The target is the pyocin activator protein PrtN from Moraxella. The site considered here is a mostly helical surface, bordered by loops, that mixes aromatic, aliphatic and polar side chains.

Target sequence: MQISTQDYLFLQFGRLVISLDDVCAVYFPQLKRTQITRKAGEQGFPFPCFRLVDSQKAPYFVHVSELAKAFDKARTTVNSDHAKLHA

The binder is a 117-residue nanobody with three variable loops, CDR1, CDR2 and CDR3.

Starting sequence: QVQLQESGGGLVQPGGSLRLSCAASGFPFSLLDLRWYRQAPGEEREFVAFIPAFAAFTNYADSVKGRFTISRDNGKNTLYLQMNSLKPEDTAVYFCVAVIRFGVYSWGQGTQVTVSS

Folding the sequences together gives this model.
């Protein structure tokens, strides 16, 4: 693999801090806006979501490094399970 | 730039199965985030399934979970949709979609799936 997950995600979005709506448009397209907001408020995503201002109407954001960690963790879990099954 | 060609559509009875294929060219296939969408006559396009390039997860619309399986073969530059337990409500044109990067999508021309008794 010639690029890291974080580098790939930066090429996808062009930003280090990405709106949660943009993340979900690409990676969780099944979620509607109300589901996204509720899930973020419950800390239900596999990555931390944060607001830049203290407001119920403020959008959520995700740092690209945390998104990459979540993706890598999911891939690492699958690889470990695969190795155990085929060892 | 990305060229997508769907195939495998057809007429099938309720409860039947089909496997759709989407051949891709013009961009490194292993870097593509890939989706299936569908559109019934008079309806808007509807998300069906998603398989990202770099993650080990897949996502499905609730209406197809447990019946449809998205997969990819990077060695053959091909995206698949295995459709089982088909219902008349699944009748639509099915589109292969590549997400090259945020805001940059490429669509195939579609393949018709018709489920009728």

Residues are numbered sequentially along each chain, without an antibody numbering scheme. All structures and outcomes here are computed predictions, plausible but untested by experiment. Each variant is made from, and compared with, the best design so far, called the template.

The first variant carries L31M, which replaces a branched leucine in CDR1 with a flexible methionine. The model cannot place the starting design reliably on the target, so none of its residues has known contacts. Predicted binding holds steady. The placement stays uncertain, and this conservative exchange is not kept.

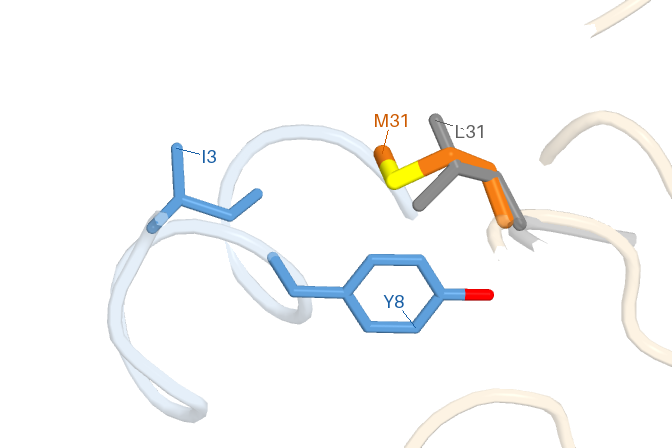
L31M is shown with target I3 and Y8, with the old side chain gray, the new one orange and target residues blue. In every panel, a dashed line is a polar contact in that particular model; the description keeps to bonds found in a majority of the models.

R35P/Y105F removes an arginine from CDR1 and a hydroxyl group from CDR3. Judged against the template, the pair confers diminished binding in the model. Proline restricts the backbone and lacks an amide hydrogen, so it may disturb the fold, but Y105F could also contribute.

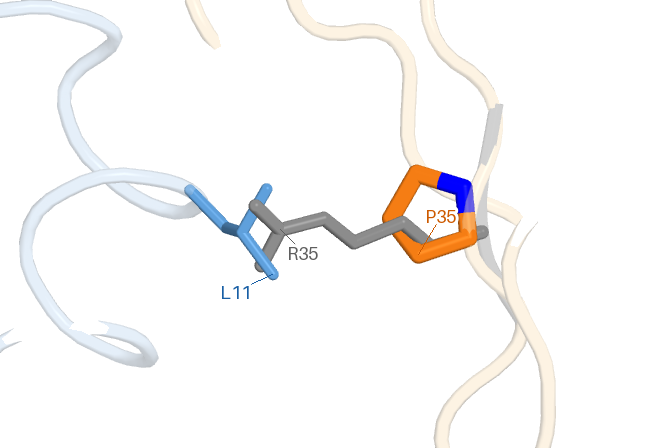
R35P is shown with target L11, with the template laid onto the variant's pose.

A56Q puts a longer, polar side chain in place of a CDR2 alanine. It appears inconsequential for predicted binding. No dependable binding geometry emerges, and the alanine stays.

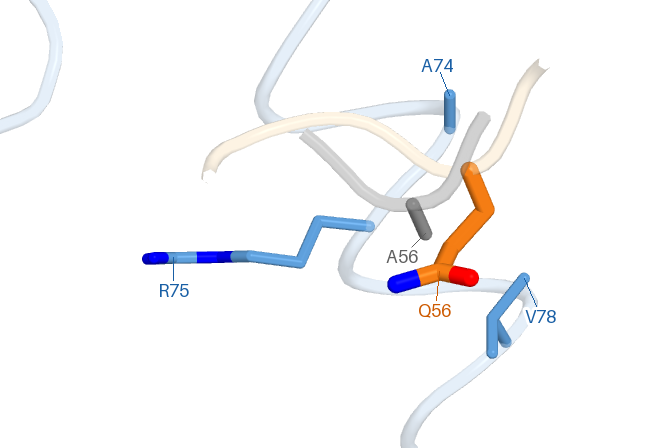
A56Q is shown with target A74, R75 and V78.

I100R exchanges a hydrophobic CDR3 residue for a positively charged one. Where this mutation is made, the modelled affinity is preserved. Indifference to so large a chemical change suggests that this side chain contributes little in the starting design.

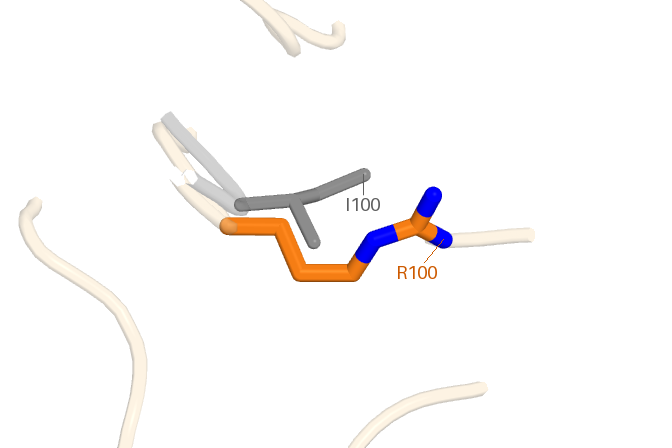
I100R is shown, with no target residue close enough to draw.

A53P/F102L introduces a proline into CDR2 and trades an aromatic ring in CDR3 for leucine. Per the model, it probably lowers affinity for the target. Either a stiffer loop or the missing ring could be responsible, and there are no reliable contacts to decide between them.

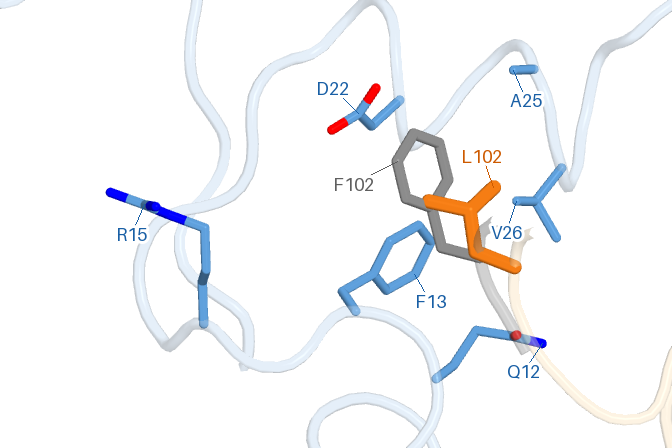
F102L is shown with target Q12, F13, R15, D22, A25 and V26.

F102G, made alone, removes that same CDR3 side chain entirely. In terms of predicted binding, it is a step backward from the template. Here the loss belongs to position 102, and it may reflect lost hydrophobic surface, a floppier loop, or both.

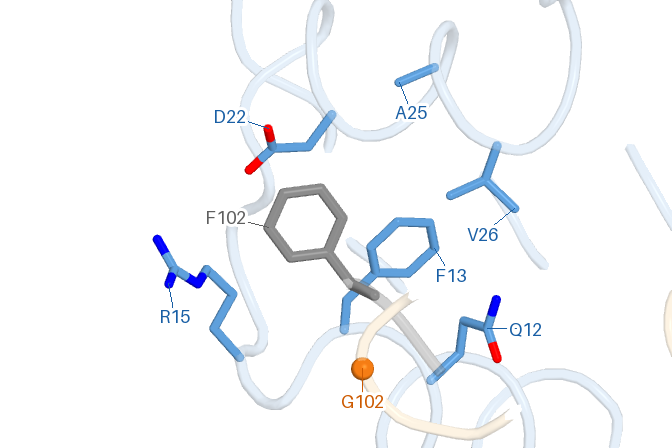
F102G is shown with target Q12, F13, R15, D22, A25 and V26.

F29V/F102V replaces two phenylalanines, in CDR1 and CDR3, with smaller valines. Binding to the target drops, according to the model. This is consistent with a need for bulk at position 102, although the two mutations cannot be separated.

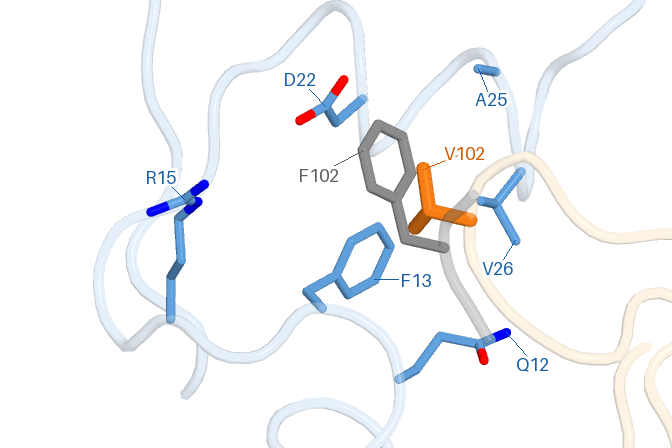
F102V is shown with target Q12, F13, R15, D22, A25 and V26.

F54Q/F57M exchanges two CDR2 rings for flexible chains, one polar and one hydrophobic. Compared with the template, the pair is expected to weaken binding. One or both rings may supply useful packing surface.

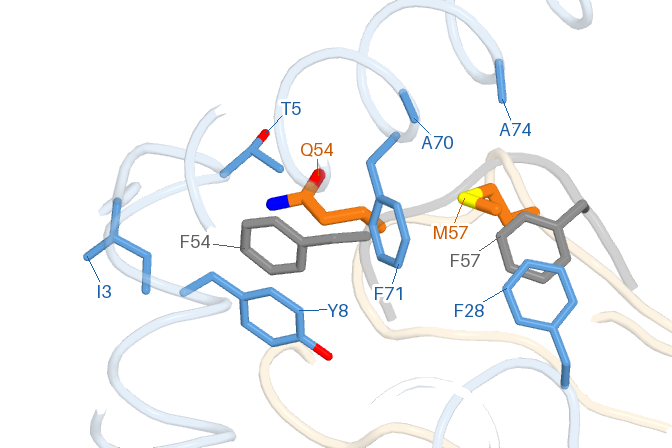
F54Q/F57M is shown with target I3, T5, Y8, F28, A70, F71 and A74.

R101Y/F102V in effect moves the CDR3 ring back one position and removes a positive charge. The combination appears detrimental to modelled binding. A neighboring tyrosine may be no substitute for F102, or losing R101 may carry its own cost.

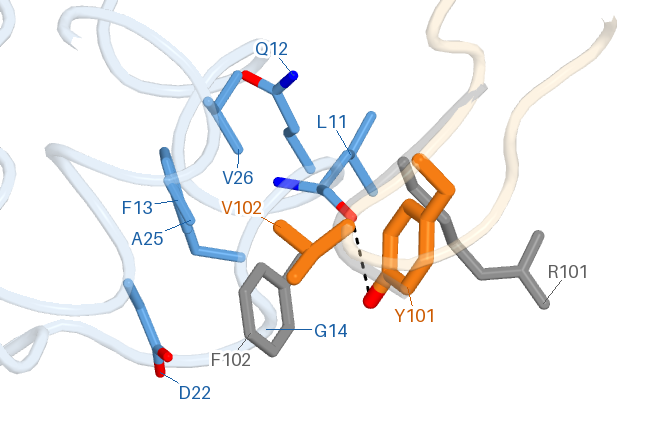
R101Y/F102V is shown with target L11, Q12, F13, G14, D22, A25 and V26.

D33Q/F50Y replaces a CDR1 aspartate with a longer, neutral amide and adds a hydroxyl to a CDR2 ring. With both in place, the computed affinity slips. Without a trustworthy pose the cause remains open, and the starting design is still the template.

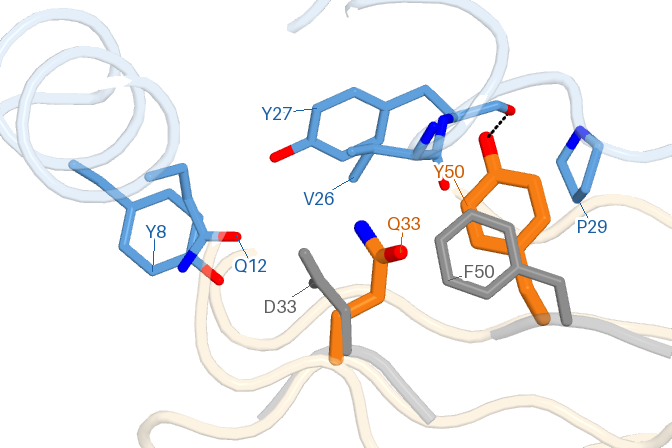
D33Q/F50Y is shown with target Y8, Q12, V26, Y27 and P29.

V99I enlarges a branched CDR3 side chain by one carbon. Per the model, it probably boosts affinity, and this variant becomes the template. The binder now settles into a pose whose contacts can be read, yet I99 itself makes no consistent contact with the target. The effect may therefore be indirect, perhaps through packing within the nanobody that steadies CDR3.

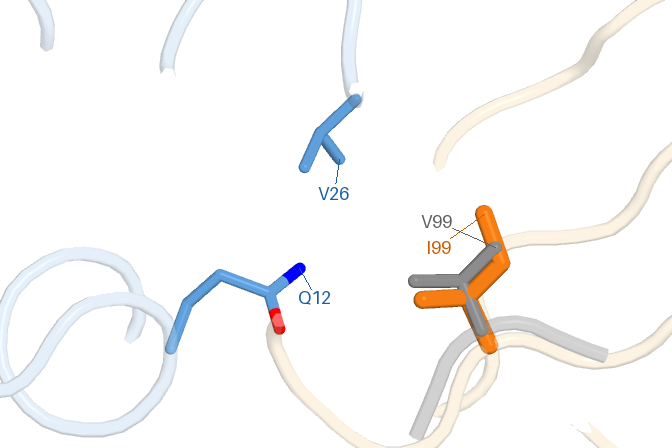
V99I is shown with target Q12 and V26.

L31M/F102I revisits CDR1 and CDR3. In the template, the backbone of L31 hydrogen-bonds to target Y8. Binder F102 lies against target F13, D22 and V26, while its backbone hydrogen-bonds to target Q12, including a main-chain pairing. In terms of predicted binding, the variant is neither a gain nor a loss, and it is not kept.

M31 retains the bond to target Y8 and adds packing against it. I102 touches the same residues as the ring did and stays hydrogen-bonded to target Q12, but loses the main-chain pairing, while the backbone of binder R101 gains a bond to Q12. These small changes plausibly cancel.

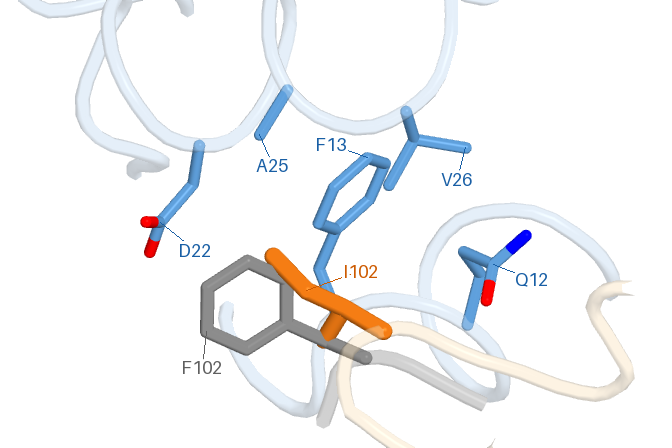
F102I is shown with target Q12, F13, D22, A25 and V26.

F50M replaces a CDR2 phenylalanine that rests against target V26, Y27 and P29. Predicted binding rises sharply, and the mutation joins V99I in the template. M50 keeps contact with target Y27 and P29 but gives up V26, so added contact does not explain the gain. A slender, flexible methionine may fit where a rigid ring crowds the interface. That reading also fits the earlier D33Q/F50Y variant, which kept a ring here.

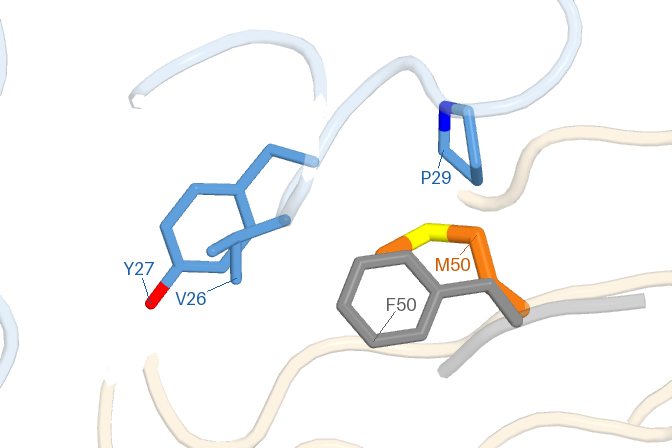
F50M is shown with target V26, Y27 and P29.

F54Y/A56D adds a hydroxyl and a negative charge to CDR2. In the template, F54 sits against target I3, T5 and Y8, and A56 touches target V78. Judged against that design, the pair confers improved predicted binding, and both mutations are carried forward.

Y54 preserves the ring's packing and adds a hydrogen bond to the backbone of target I3. D56 lies against target R75 instead of V78, where opposite charges may attract, although no salt bridge is modelled. Either mutation, or both, could account for the gain.

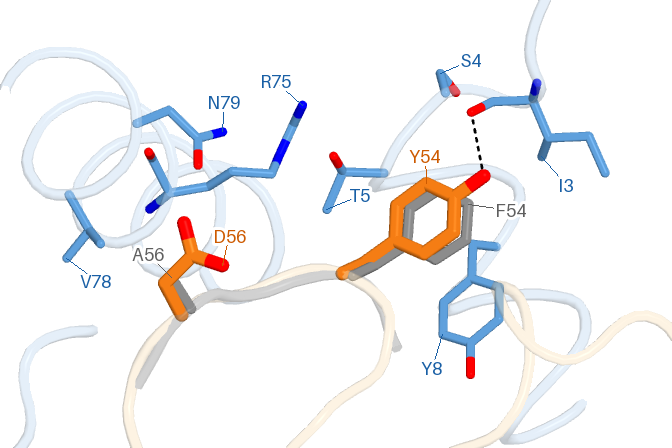
F54Y/A56D is shown with target I3, S4, T5, Y8, R75, V78 and N79.

D56Q replaces the aspartate beside target R75 with an uncharged glutamine. It appears detrimental to binding in the model, so the template keeps D56. Q56 touches both R75 and V78 of the target, but the wider contact does not pay. The negative charge is probably what matters, which agrees with the earlier finding that glutamine is no better than alanine here.

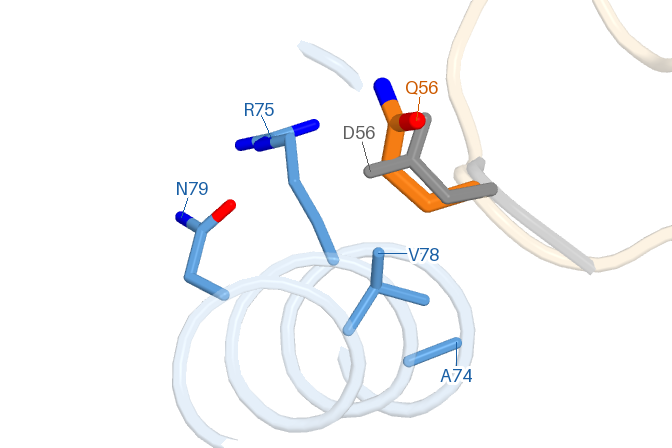
D56Q is shown with target A74, R75, V78 and N79.

R35V shortens a CDR1 arginine that hydrogen-bonds to the backbone of target A25 and V26 and leans on target P29. Where this mutation is made, the predicted affinity falls steeply, and the template is unchanged. The model can no longer place the binder with confidence. Valine has neither the reach nor the side-chain donors to make those bonds, which suggests that the arginine is an anchor. Its removal may also have contributed to the loss with R35P/Y105F.

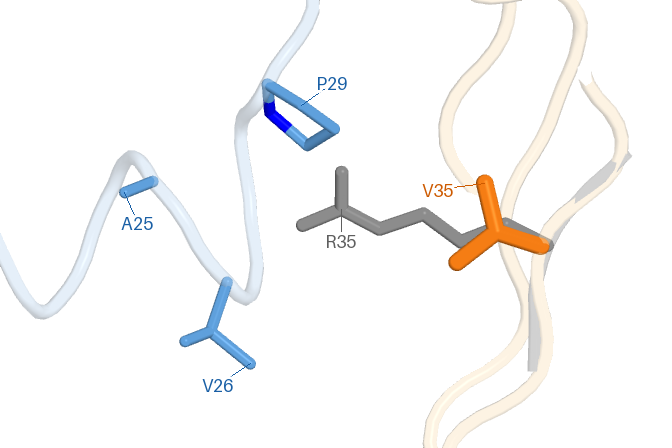
R35V is shown with target A25, V26 and P29, with the variant laid onto the template's pose.

The best design overall is V99I/F50M/F54Y/A56D. It is predicted to bind far better than the starting nanobody, though confidence in its modelled interface is only moderate.

Final sequence: QVQLQESGGGLVQPGGSLRLSCAASGFPFSLLDLRWYRQAPGEEREFVAMIPAYADFTNYADSVKGRFTISRDNGKNTLYLQMNSLKPEDTAVYFCVAIIRFGVYSWGQGTQVTVSS

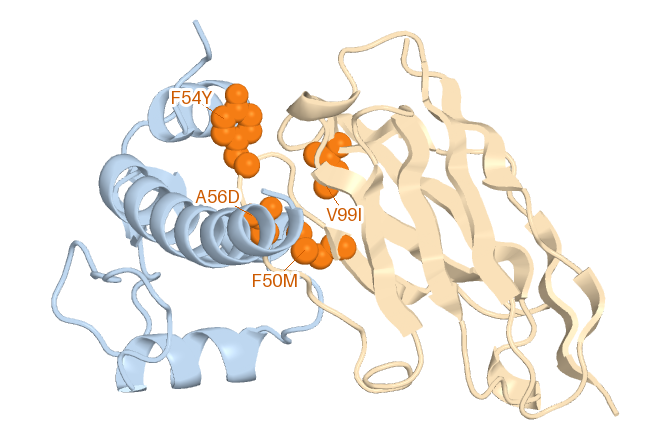
The final complex is shown with the target pale blue, the binder pale orange and the side chains that differ from the start as orange spheres.

The predictions favor a binder that combines polar anchors in CDR1 with well-fitted packing around target Y27 and P29. Binder R35 supplies a long hydrogen-bond donor that reaches the target backbone. Binder D33 bonds to target Y8, Q12 and Y27, although it is never tested alone. Position 50 does much better with a flexible methionine than with phenylalanine. Around it, binder F47, P52, F57 and N59 cover target Y27, P29 and Q30, while A55 and F57 meet target F71.

Elsewhere, the model favors tyrosine at 54, against the target's N-terminal residues, together with aspartate at 56 beside target R75. In CDR3 it prefers isoleucine to valine at 99, probably for internal support, and a bulky hydrophobic residue at 102 against target F13, D22 and V26. Phenylalanine serves there, and isoleucine is tolerated alongside L31M.

The clearest changes to avoid, on these predictions, are valine at 35, glycine at 102 and glutamine in place of aspartate at 56. Introducing prolines, putting leucine or valine at 102 and removing the rings at 54 and 57 are also suspect, but that evidence comes only from paired mutations.